User: The lone tryptophan of Dole_2298, a UPF0102 protein from Desulfosudis oleivorans, sits on a helix in the site my nanobody is modelled against.

The target: MLNQRQQYGRQGEQAAERFLKKEGYTIVCRNYRTPVGEIDIIAKDKTTLAFVEVKARRTESYGSPRLSITKDKQRKITRAALWYLKDTGQAGARARFDVVIVQGRDNSVELIRNAFDANLAAS

The starting nanobody: QLQLVESGGGLVQAGGSMRLSCAASGFSVYNLVGWHRQAPGKQRELVAKILLDMITYDDSVKGRFTISRDNTKNTVYLQMNSLKVEDTAVYYCAAEDMFGDSGKIYWGQGTQVTVSS

In silico complex, binder last:
Amino acid sequence: MLNQRQQYGRQGEQAAERFLKKEGYTIVCRNYRTPVGEIDIIAKDKTTLAFVEVKARRTESYGSPRLSITKDKQRKITRAALWYLKDTGQAGARARFDVVIVQGRDNSVELIRNAFDANLAAS
Amino acid sequence: QLQLVESGGGLVQAGGSMRLSCAASGFSVYNLVGWHRQAPGKQRELVAKILLDMITYDDSVKGRFTISRDNTKNTVYLQMNSLKVEDTAVYYCAAEDMFGDSGKIYWGQGTQVTVSS
Repeated sequence: MLNQRQQYGRQGEQAAERFLKKEGYTIVCRNYRTPVGEIDIIAKDKTTLAFVEVKARRTESYGSPRLSITKDKQRKITRAALWYLKDTGQAGARARFDVVIVQGRDNSVELIRNAFDANLAAS
Repeated sequence: QLQLVESGGGLVQAGGSMRLSCAASGFSVYNLVGWHRQAPGKQRELVAKILLDMITYDDSVKGRFTISRDNTKNTVYLQMNSLKVEDTAVYYCAAEDMFGDSGKIYWGQGTQVTVSS
């Protein structure tokens, strides 16, 4: 049984996926989970693997929807991405980290390519 | 146990070039490997890092330094071109393991780079 937060999260991810497809991405995997972290969407932009974090934003209050991704979140996404690349034997793949911001009020979508660098605990 | 050995440092004139090497037994392509430097009186700072094909440079070295990895030799290189006096520092190689406990960093002992005007 999905609670209301889980339903909103799924709606945001579905909107992000539709937008990415319109931008020419091919969706590879959704909700990739590992013991060390998770990735909302794994997609290909041409020959590059994009590990995508989806951020849903309320339509009220705080100005720009461009949220920074915390260092801790960057580390978890990085670890999950490496897990995926190792699991699939793609150590030579070109990869990057993208962010999609979905506005709740009008479902507008913003894509930020190369939103952050690979991040582990010591950098 | 991962051990790192830097080499290639020394004295060089401003405008010159130098290549540093960081060799280890047991590097994985999944290790984040970086070069750091510490100038006298300053904190150690990141210079460049490489993880698979994902490379990051500090802004002060972009266009002048190139990090690369030769997996057949378990070695990471730092090619330093157009060297400036402010590049003078002890250069350290560091490696971080993706699958180990968070925060474990292996450091080399460092190699001195001195750029004279």

Would F to D at position 99 beat this reference at binding?

Advisor: Probably not; they are predicted to be about even. Every structure and change in binding here is computed, not measured, and numbering runs sequentially along each chain. In CDR3, F99 rests against that tryptophan, target W83, and nearby K86. Aspartate makes no lasting contact, so the ring apparently adds little. The reference stays.

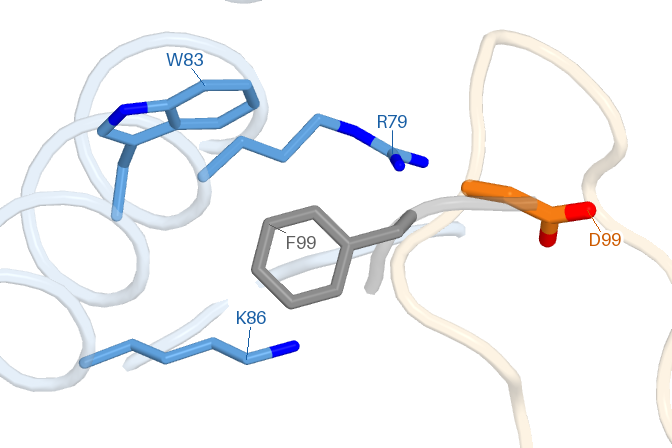
F to D at position 99, with the old side chain gray, the new one orange, and target R79, W83 and K86 blue. Only one of the repeated predictions is pictured each time, with dashes for its possible hydrogen bonds; a bond that most other predictions lack is treated as absent in the text.

User: Is combining L to F at position 51, D to Y at 53 and T to R at 56 a gain, a loss or neutral?

Advisor: A predicted loss. In the reference's CDR2, L51 touches target L82, D53 meets target R94, and T56 hydrogen-bonds to target D117. The variant cannot be placed reliably. Larger side chains may crowd this surface, but no single mutation can be blamed.

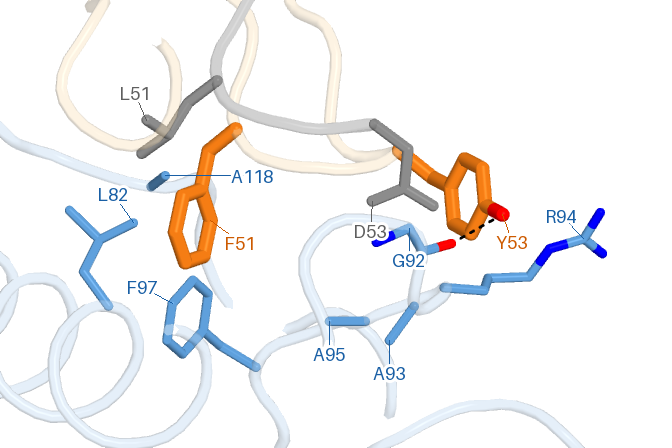
D to Y at position 53 and L to F at 51, near target L82 and R94.

User: Should L to I at position 52 go into affinity maturation?

Advisor: No; it is predicted to undermine binding. L52 in CDR2 lies against target A91, while isoleucine leaves the binding mode uncertain. Branching nearer the backbone may fit poorly.

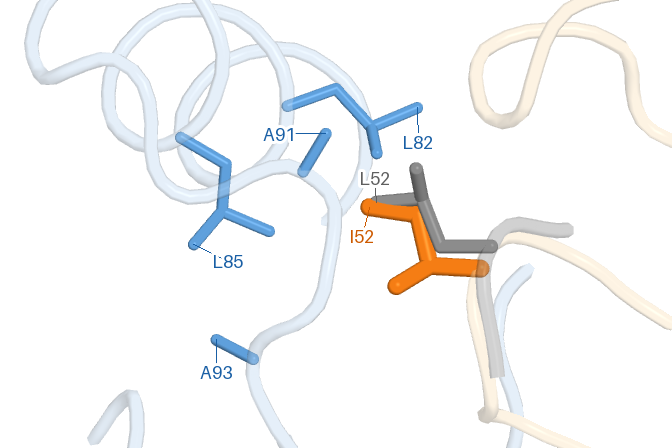
L to I at position 52, near target L82, L85 and A91.

User: Would L to F at position 32 outdo the reference?

Advisor: Probably not; it is expected to fall short. L32 in CDR1 makes a hydrophobic contact with target L120. No dependable complex emerges with phenylalanine, perhaps because the ring needs more room.

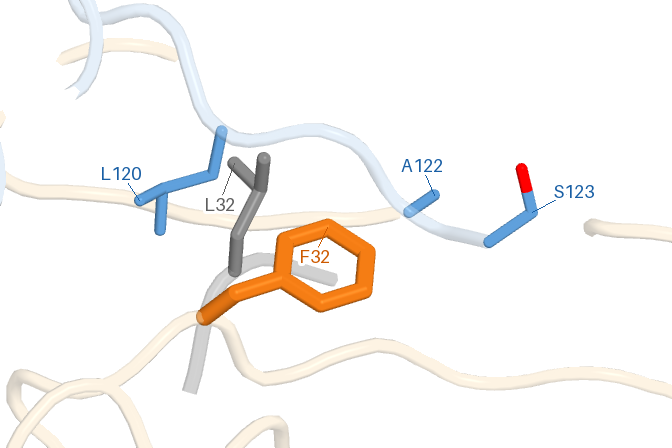
L to F at position 32, near target L120 and A122.

User: How would you label K to Y at position 49?

Advisor: A computed loss. K49 in CDR2 hydrogen-bonds to the backbone of target A118. Tyrosine gives no trustworthy placement, and its rigid ring probably cannot mimic lysine's flexible, charged tip.

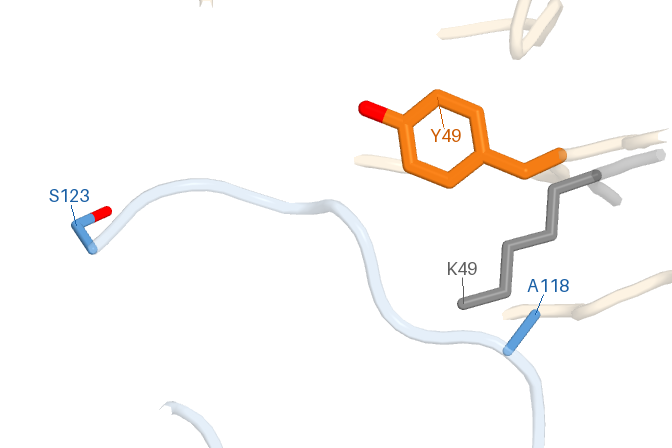
K to Y at position 49, near target A118 and S123.

User: Is M to L at position 54 worth including?

Advisor: No; modelled binding weakens. M54 in CDR2 nestles against target A95, F97 and A118. Leucine's contacts are uncertain, but a shorter, branched chain may not follow that surface as methionine does.

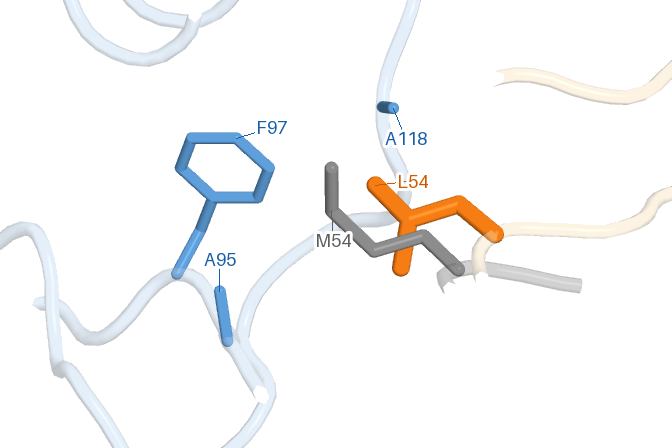
M to L at position 54, near target A95, F97 and A118.

User: If built, would Y to E at position 30 bind better?

Advisor: Probably not; it is predicted to do worse. Y30 in CDR1 leans on target K86 and A91, and the variant has no convincing arrangement. Glutamate could in principle pair with that lysine, so the ring's surface seems more useful than charge.

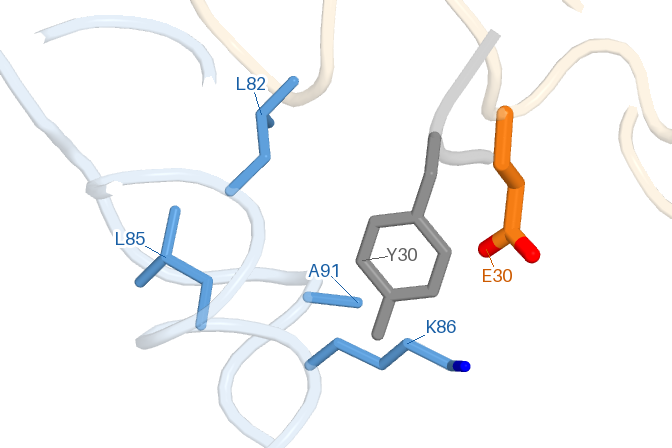
Y to E at position 30, overlaid on the reference pose, near target K86 and A91.

User: Gain, loss or neutral for E to F at position 96?

Advisor: A predicted loss. E96 in CDR3 touches target L120 and A121 and hydrogen-bonds to the backbone of A121 and A122. Phenylalanine's side chain cannot make those bonds, which may be why the model does not settle.

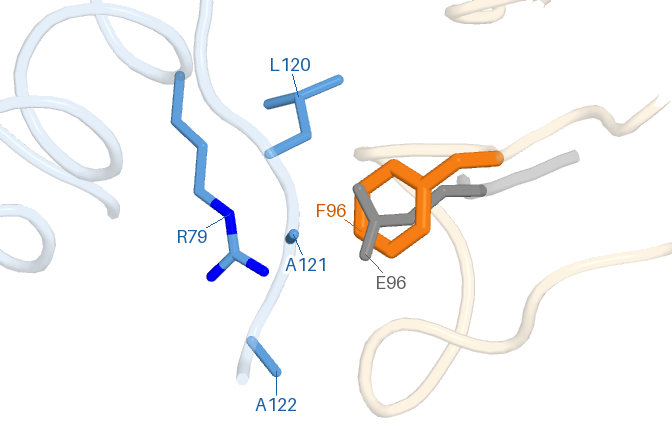
E to F at position 96, near target L120, A121 and A122.

User: Should Y to D at position 30 go forward?

Advisor: No; it is expected to hurt binding. As with glutamate, the ring facing target K86 and A91 is removed and the docking becomes unreliable, again suggesting that an acid is a poor substitute.

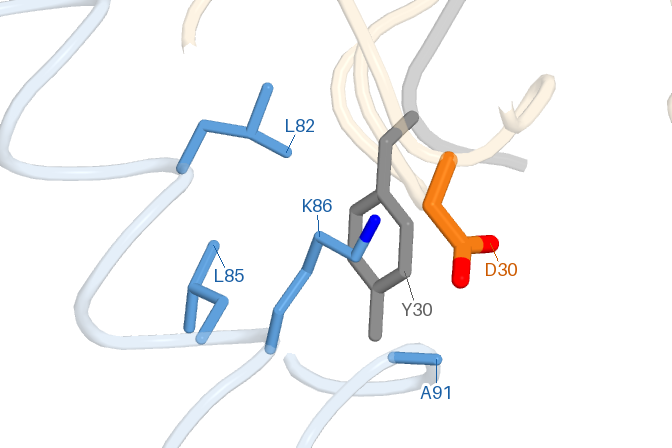
Y to D at position 30, near target K86 and A91.

User: Would D to T at position 53 beat the reference?

Advisor: Most likely, yes, by a wide predicted margin. Where D53 lies against target R94, threonine fits against G92 and A93 and hydrogen-bonds to the A93 backbone. A few contacts shift elsewhere, but this closer fit to the target loop plausibly explains the gain. This becomes the reference.

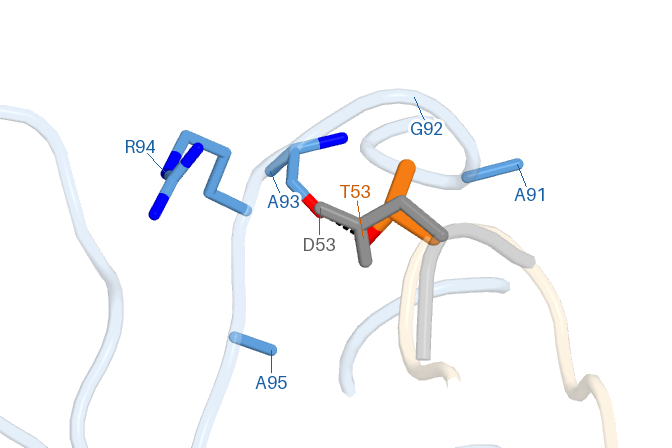
D to T at position 53, near target G92, A93 and R94.

User: How does F to L at position 99 rate?

Advisor: A large predicted gain, and it is carried forward. Both side chains touch target L82, W83 and K86. Elsewhere, binder Y30 reaches target L82, binder K49 bonds to target N119, and binder S102 switches from target R79 to R75, while some packing against target L120 and A122 goes. The smaller hydrophobe may let the nanobody seat better.

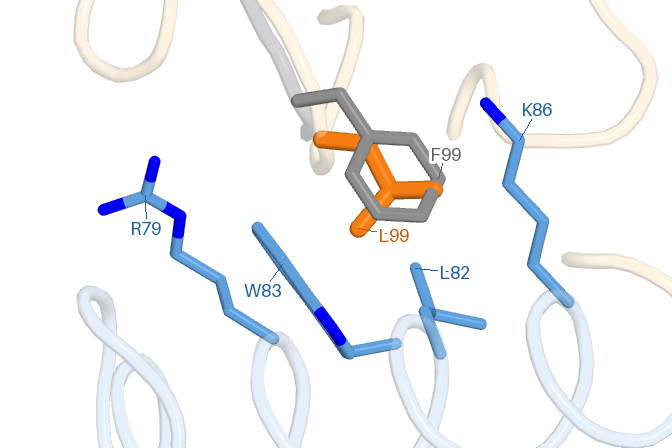
F to L at position 99, near target L82, W83 and K86.

User: Does G to S at position 100 belong in the next round?

Advisor: No; predicted binding drops sharply. G100 in CDR3 only grazes target R79. Serine adds a backbone hydrogen bond to that arginine, and binder D101 forms a salt bridge with it. However, binder Y30 loses target L82, and binder L32 loses target A118 and N119, so the local gains may come at CDR1's expense.

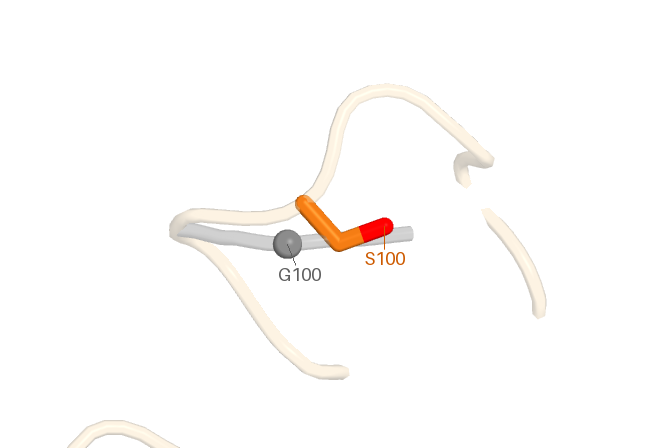
G to S at position 100, with no target residue close enough to draw.

User: Would T to S at position 53 be an improvement?

Advisor: Probably not; it is computed to fall far short. Serine keeps the bond to target A93's backbone but loses contact with G92. Threonine's methyl group therefore seems important.

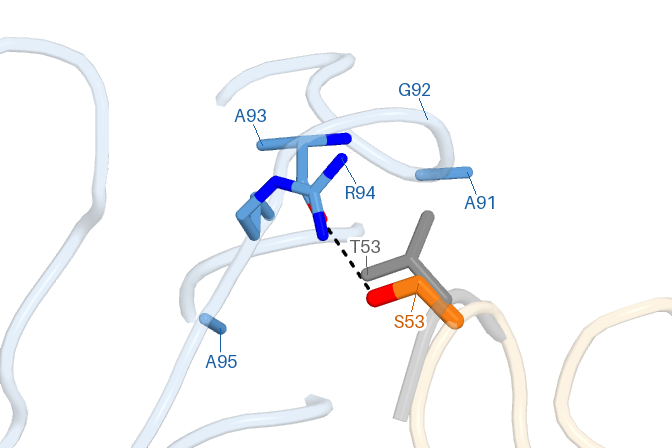
T to S at position 53, near target G92 and A93.

User: What label fits L to Y at position 32, L to V at 51 and S to D at 102 together?

Advisor: A large predicted loss. In the reference, L32 covers target A118, N119 and L120, L51 meets target L82, and S102 bonds to target R75. The variant has no reliable geometry. The mutations cannot be separated, though a ring at position 32 also fares badly in the phenylalanine round.

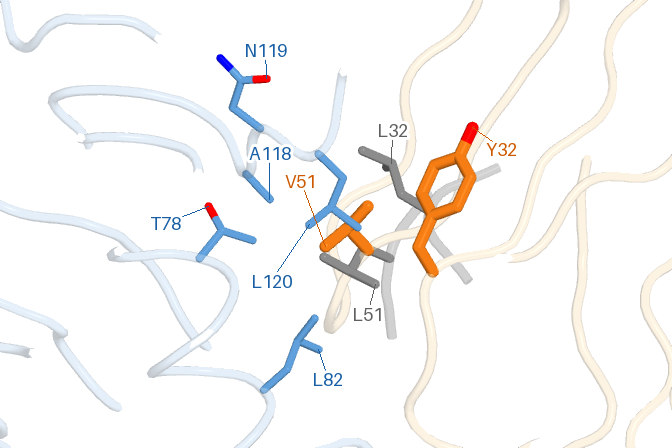
L to V at position 51 and L to Y at 32, near target L82, N119 and L120.

User: Should N to S at position 31, G to S at 100 and D to Y at 101 go in together?

Advisor: Yes; they are predicted to boost binding and make the new reference. Y101 lies against target V36 and R79, where D101 has no lasting partner, and neither serine holds a contact. Binder E96 gains a salt bridge to target R79, while binder L99 loses target K86 and binder S102 its bond to target R75. Tyrosine is a plausible contributor, since S100 alone does badly, but nothing isolates it.

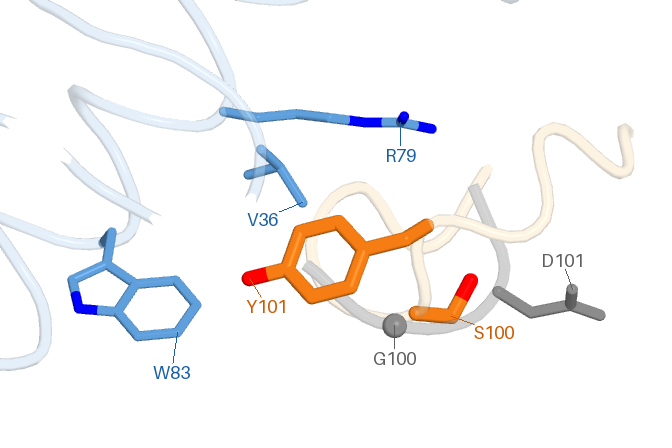
D to Y at position 101 and G to S at 100, near target V36, R79 and W83.

User: Would S to N at position 28, M to I at 98 and Y to D at 101 together beat that?

Advisor: Probably not; predicted binding is far weaker. Position 28 makes no steady contact either way, and I98 keeps methionine's links to target R79 and L82. D101 gives up target V36 and forms a salt bridge with R79, while binder E96 loses its own. The acids may compete for that arginine, though the cause is not isolated.

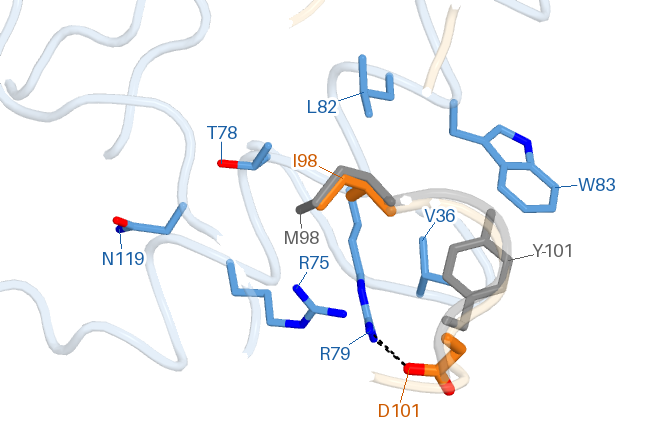
M to I at position 98 and Y to D at 101, near target V36, R79 and L82.

User: On this reference, is L to I at position 52 a gain, a loss or neutral?

Advisor: Again a predicted loss. Both isomers touch target L82 and A91, and binder S100 even gains a backbone bond to target R79. The contacts do not explain this result.

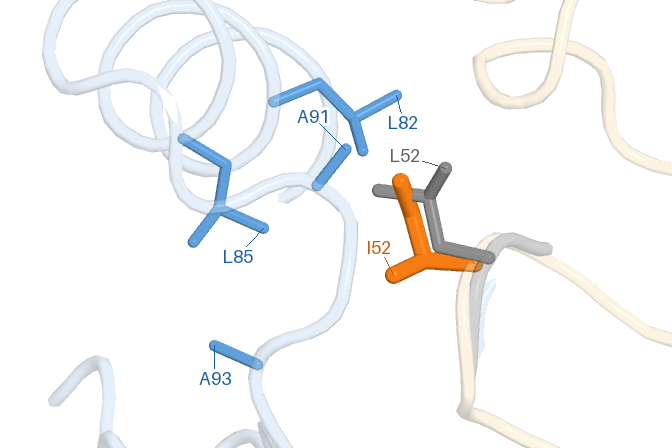
L to I at position 52, near target L82 and A91.

User: Should L to E at position 52 be included?

Advisor: No; modelled binding suffers badly. Leucine sits against the nonpolar target residues L82 and A91, whereas glutamate yields no credible complex. Burying a charge there is probably costly.

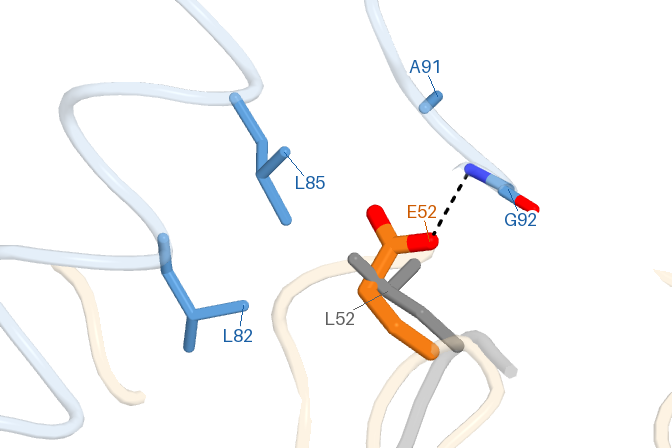
L to E at position 52, near target L82, L85 and A91.

User: Which design ranks highest, and what does this target want?

Advisor: The best carries S31, T53, L99, S100 and Y101, and is predicted to bind far better than the start, with a confidently modelled interface.

Its sequence: QLQLVESGGGLVQAGGSMRLSCAASGFSVYSLVGWHRQAPGKQRELVAKILLTMITYDDSVKGRFTISRDNTKNTVYLQMNSLKVEDTAVYYCAAEDMLSYSGKIYWGQGTQVTVSS

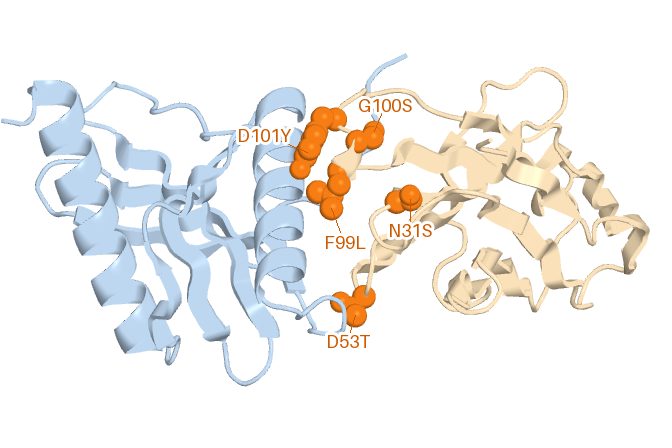
The final complex, with the target pale blue, the binder pale orange and side chains that differ from the start as orange spheres.

The predictions favor aliphatic side chains around target L82, supplied by binder L51, L52, M98 and L99. Around them, they favor tyrosine at 30 against target K86 and A91, leucine at 32 against target L120, and methionine at 54 against target A95 and F97. Tyrosine at 101, beside target V36 and R79, is supported only in combination.

They also favor polar side chains that reach the target's backbone: K49 to target A118, E96 to target A121, and T53 to target A93, where threonine does far better than serine. Binder E96 also pairs with target R75 and R79.

They disfavor acids at 30 and 52, rings at 32, 49 and 96, serine at 100 on its own, and even the conservative swaps to isoleucine at 52 and leucine at 54.